Q: The target is a hemerythrin HHE cation binding domain-containing protein from Micromonospora: MVTSPIQQPTTVLGRALAASGEPRWRERLIVHLGPVRQGFTEHVRITEGPAGRYADLLRTAPRLHRGVRLLVDEHAAIVAALAALQHAVGSSAVSAEEVREQAGNLLRALDRHRRRGADLLWEAYQADLGGGD

The starting design is a 75-residue minibinder: QSLLEDFEDVEDAGWFIFDVRREVRASGDPELKAEFREAQDGKGTPEESVAAALEFIERNPDDLPRFARRRRRRR

Where does it sit?

A: Mainly against the target's helical residues R53 to L57 and R114 to G130, with its first helix making most of the contacts. Every structure and change in binding here is predicted, not measured.

Q: What should I expect from I17L in the binder?

A: Expect stronger binding, so this design becomes the baseline. Both side chains rest on target Y125 from the first helix, while binder R21 and R25 gain polar contacts around target D128. Leucine's shape may seat the helix better.

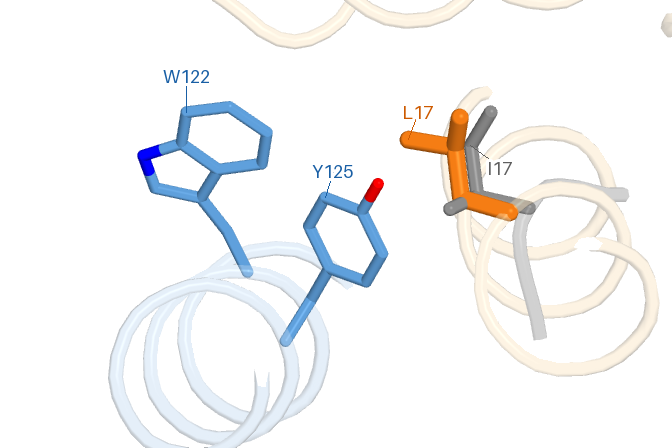
I17L beside target W122 and Y125, with the old side chain gray, the new one orange and target residues blue. Dashes in these pictures mark polar contacts in a single prediction; a bond that most other predictions lack is treated as absent in the text.

Q: Does D6L weaken or strengthen the grip?

A: Neither, by prediction, and the baseline stays. This loop aspartate only grazes target M1, and leucine finds no lasting partner.

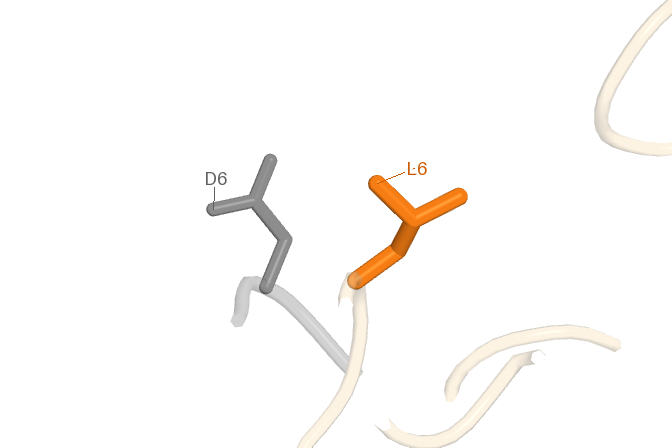
D6L, with the old binder laid onto the new pose and no target residue close enough to draw.

Q: Will S49Y let the binder engage more strongly?

A: No, it is predicted to engage less strongly. Serine in the third helix touches target W122, and tyrosine reaches Y125 and L129 as well. The added contacts don't explain the loss.

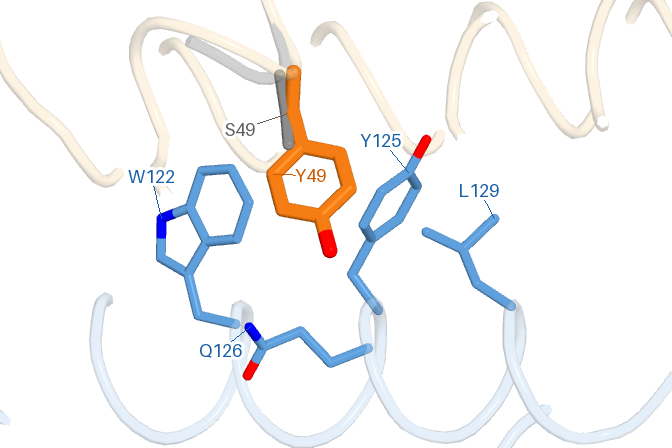
S49Y near target W122, Y125 and L129.

Q: Suppose E8P/R21L/R25K is introduced. What happens?

A: Predicted binding improves, and all three carry forward. The loop proline makes a backbone hydrogen bond to target Q7. In the first helix, L21 gives up arginine's polar bonds but still lies against target Y125, D128 and L129, while K25 keeps the salt bridge to target D128. No single mutation can take the credit.

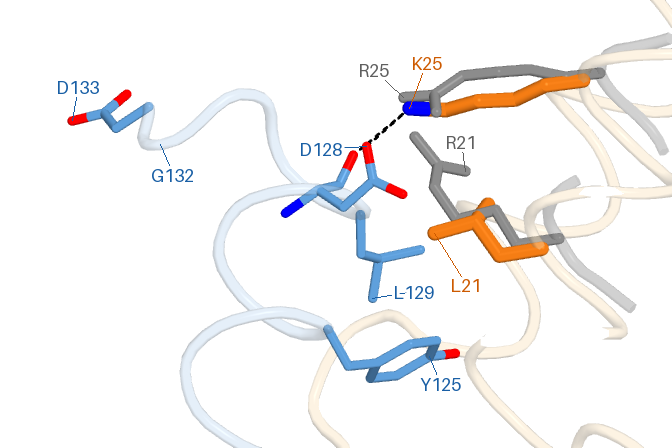
R21L/R25K near target Y125, D128 and L129.

Q: Would W15Q/F18Y/R37Y hold the target more firmly?

A: No, far less firmly in the prediction, and the pose shifts. Binder W15 spans target R53, Y54, L57 and L121, whereas glutamine keeps only L121. Binder Y18 gains hydrogen bonds to target D56 and L57, but Y37 loses arginine's bond to the target's L129 backbone. Losing the broad tryptophan ring is one plausible cause.

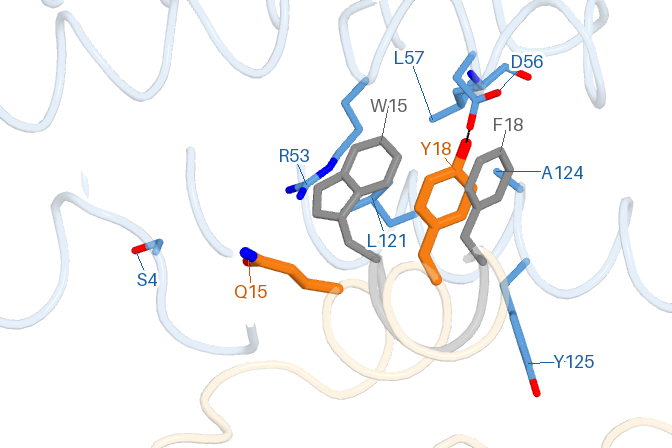
W15Q/F18Y near target R53, D56, L57 and L121.

Q: Is V10L/E11Q/K25E a stronger or weaker binder than the baseline?

A: Neither; it is modelled as equivalent and isn't kept. Binder Q11 gains a hydrogen bond to the target's R114 backbone, L10 only brushes target A118, and E25 loses lysine's bonds to target D128. Gains and losses may cancel.

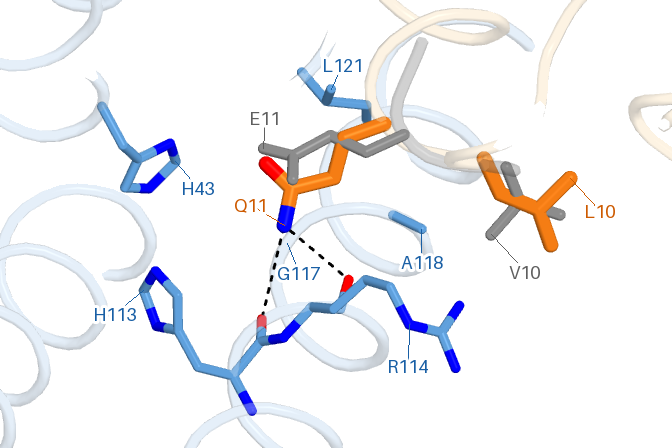
V10L/E11Q near target R114, G117 and A118.

Q: What would you expect from L17E?

A: Expect much weaker binding. Glutamate still meets target Y125, but probably pays heavily for shielding its charge from water where leucine sits comfortably.

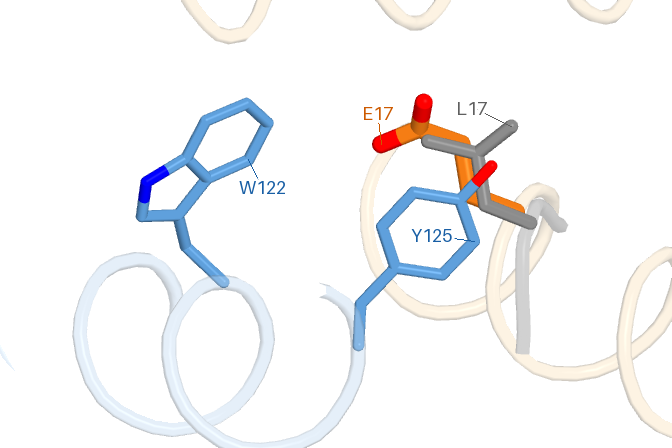
L17E beside target W122 and Y125.

Q: Does L17A/L21I/R22V tighten or loosen the grip?

A: It loosens the predicted grip greatly. The mutations alter both leucines on target Y125 and remove the arginine paired with target D56. No reliable pose emerges, so the new contacts are unknown.

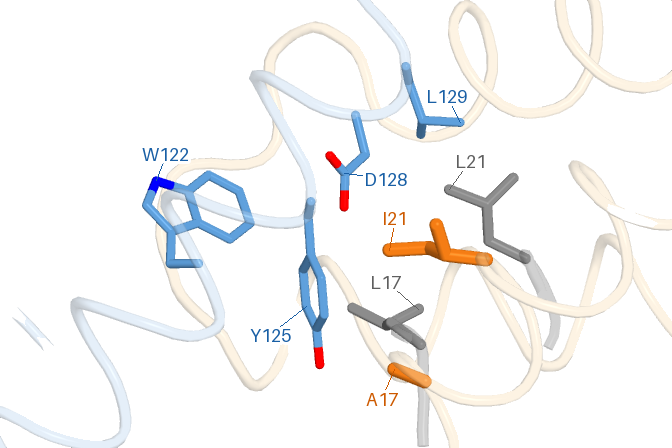
L17A/L21I with target W122, Y125, D128 and L129.

Q: Will F18L make the binder engage more strongly?

A: Yes, by prediction, and it joins the baseline. Phenylalanine leans from the first helix toward target D56, L57 and T60. Leucine instead settles on target L121, A124 and Y125, apparently consolidating the hydrophobic patch its neighbours already use.

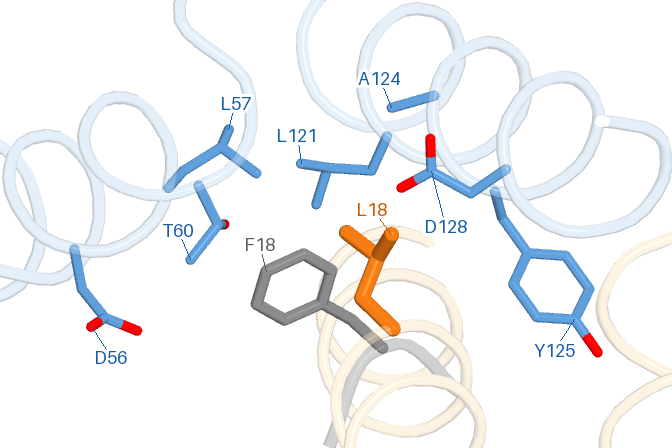
F18L among target D56, L57, T60, L121, A124 and Y125.

Q: Suppose the binder takes L17I/L18F/K43A. What follows?

A: Computed binding weakens sharply. Two accepted mutations are reversed: binder I17 lacks the contact leucine now has with target W122, and F18 returns to target D56, L57 and T60. The binder's loop residue K43 has little contact to lose.

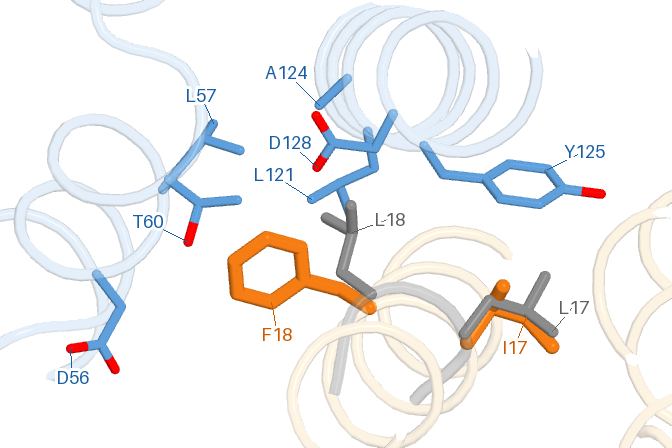
L17I/L18F near target D56, L57, L121 and Y125.

Q: With E11L/F16S/R37E, would the hold be firmer?

A: No, the predicted hold is far weaker. Binder L11 gains target A118, but S16 nearly loses phenylalanine's contact with target M1. In the second helix, E37 gives up arginine's packing and its hydrogen bond to the target's L129 backbone. Either loss could matter.

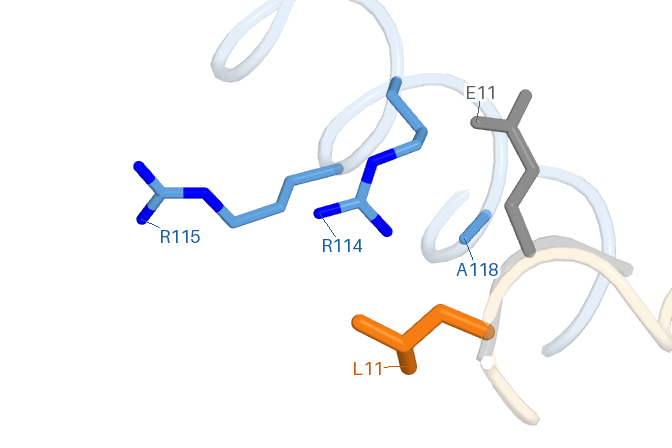
E11L near target R114, R115 and A118, with the old binder laid onto the new pose.

Q: Which describes L17M, stronger or weaker?

A: Neither; predicted binding is equivalent, so leucine stays. Methionine covers the same target rings, W122 and Y125, suggesting that another flexible hydrophobic chain can serve here.

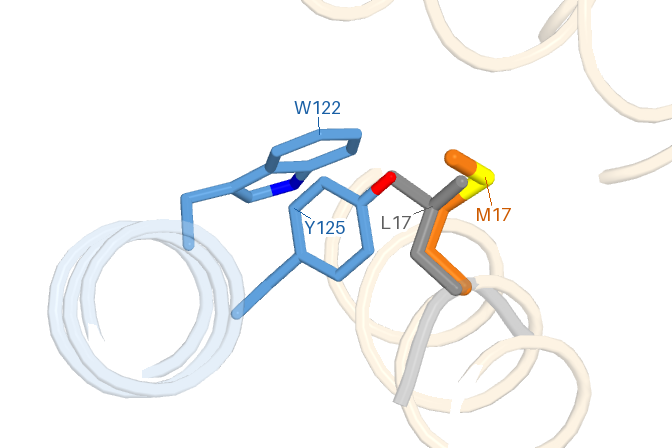
L17M beside target W122 and Y125.

Q: What should I expect with T45F?

A: Expect roughly unchanged binding, leaving the baseline as it is. The loop threonine skims target W122, while phenylalanine lies against both W122 and A118. Binder P46 loses its own contact with that tryptophan, perhaps offsetting the gain.

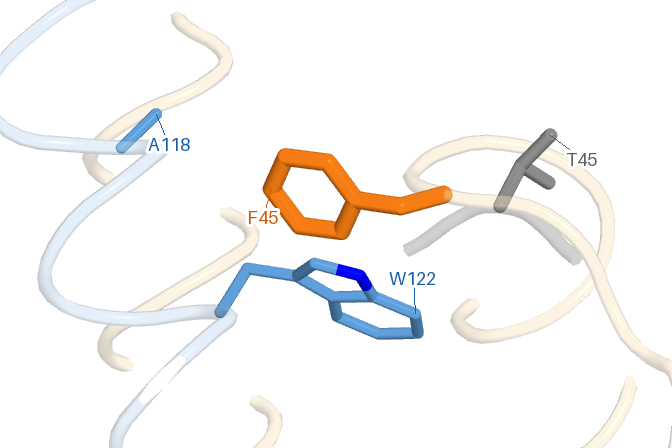
T45F beside target A118 and W122.

Q: Does F36I weaken or strengthen the grip?

A: It weakens it severely in the prediction. Binder F36 reaches from the second helix to target L129, and with isoleucine the binder cannot be placed with confidence. The ring may support both the interface and the binder's own packing.

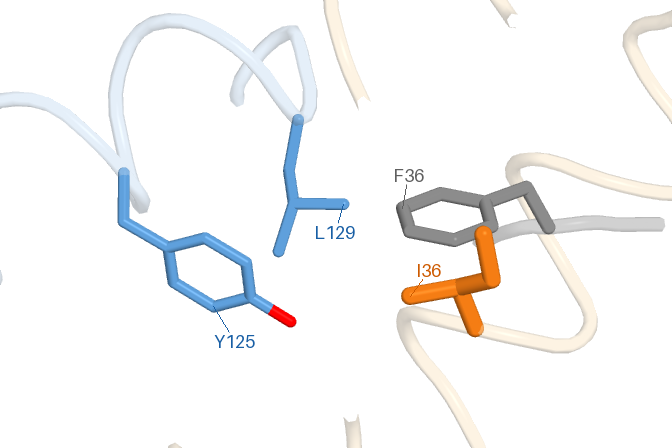
F36I with target Y125 and L129.

Q: Will W15L give stronger engagement?

A: No, predicted engagement is weaker. Leucine retains target R53 and L121 but misses Y54, and binder D19 loses its salt bridge to target R53. Tryptophan's breadth seems useful for spanning this surface.

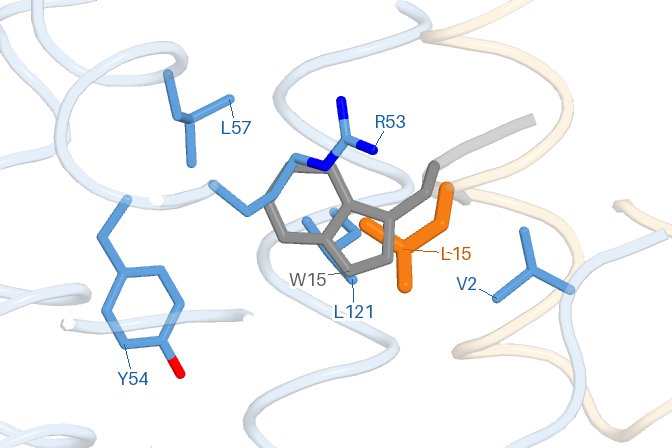
W15L near target R53, Y54 and L121.

Q: Suppose L18R goes in. What happens to binding?

A: It is expected to weaken. Arginine forms a salt bridge with target D56 and a hydrogen bond with T60, but abandons L121, A124 and Y125. Those polar bonds apparently don't repay the lost hydrophobic packing.

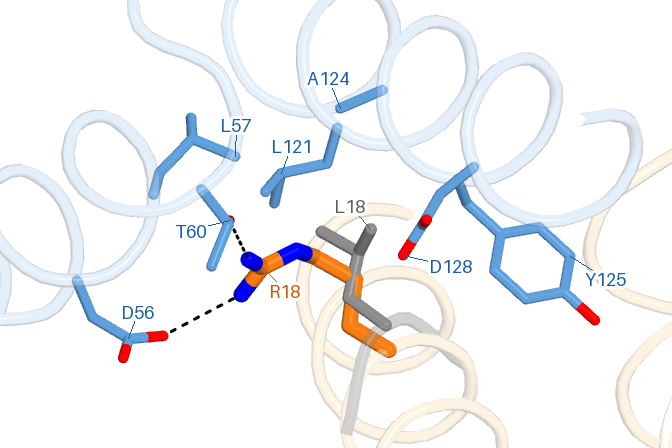
L18R among target D56, T60, L121 and Y125.

Q: Would W15L/L18M/F36Y hold on more firmly?

A: No, less firmly, as modelled. Binder L15 loses target Y54, and M18 keeps only target Y125. Binder Y36 stays on target L129 and adds a hydrogen bond to Y125. Since W15L is unfavorable alone, the other mutations' effects are unclear.

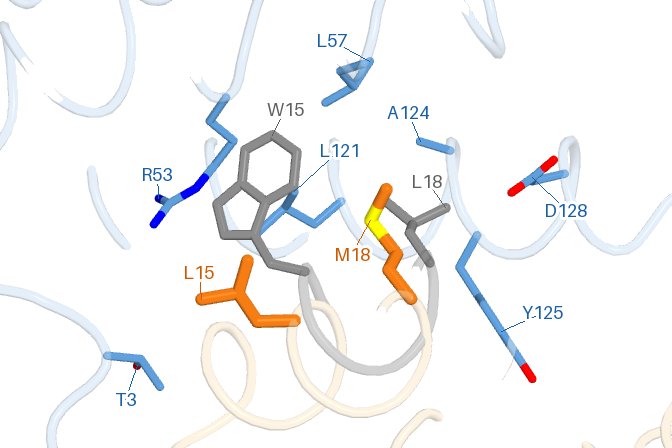
W15L/L18M near target R53, L121, A124 and Y125.

Q: Is D9S/W15L/F16W stronger or weaker than the baseline?

A: Much weaker, by prediction. In the binder's loop, S9 loses aspartate's packing against target S4 and Q7. Binder L15 again misses target Y54, and W16, despite its size, fails to keep phenylalanine's contact with target M1. The losses may compound.

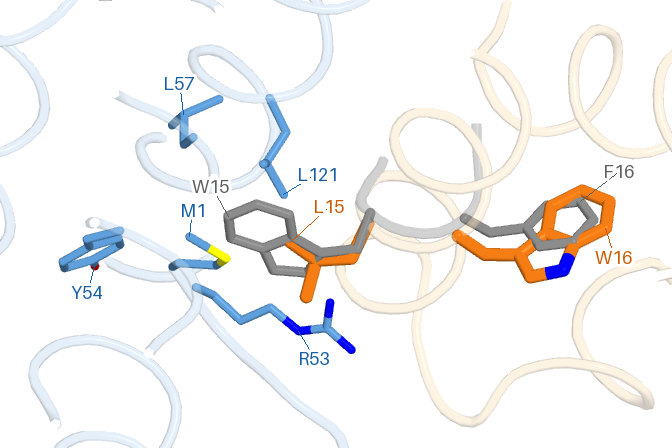
W15L/F16W near target M1, R53, Y54 and L121.

Q: What would you expect from W15I/L18W/T45W?

A: Expect far weaker binding. The design replaces two residues that share target L121 and enlarges a loop residue near target W122. Without a trustworthy pose, contacts cannot identify the cause.

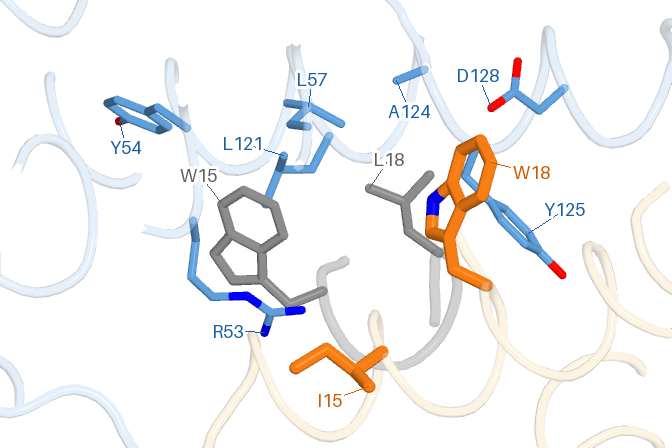
W15I/L18W near target Y54, L121 and Y125, with the variant laid onto the earlier design's pose.

Q: Which design is best overall?

A: The one carrying E8P/I17L/F18L/R21L/R25K, predicted to bind far better than the start, with a confidently modelled interface: QSLLEDFPDVEDAGWFLLDVLREVKASGDPELKAEFREAQDGKGTPEESVAAALEFIERNPDDLPRFARRRRRRR

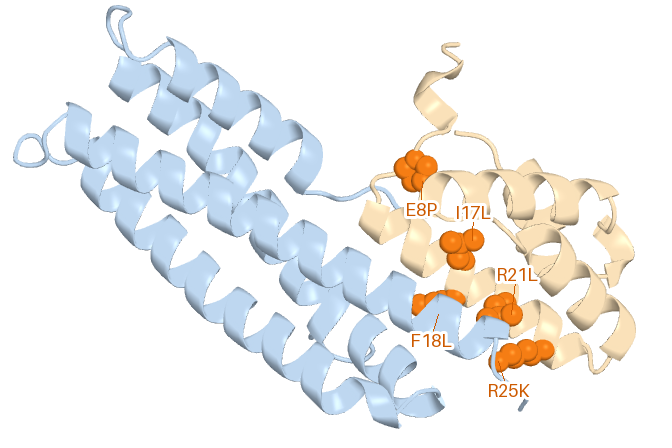
The final complex, with the target pale blue, the binder pale orange and side chains that differ from the start as orange spheres.

Q: What does this target want from a binder?

A: The predictions favor a helix laying leucines 17, 18 and 21 around target Y125, with methionine also tolerated at 17. They favor a broad tryptophan at binder position 15 across target R53, Y54 and L121, and an aromatic ring at binder position 36 against target L129.

Around that core, the favored design pairs binder D19 with target R53, R22 with target D56, F16 with target M1 and R37 with the target's L129 backbone, though no design isolates their contributions.

The predictions argue against glutamate at binder position 17, arginine or phenylalanine at 18, smaller aliphatic residues at 15 or 36, and tyrosine at 49. They reward a close hydrophobic fit more consistently than extra bulk or added polar bonds.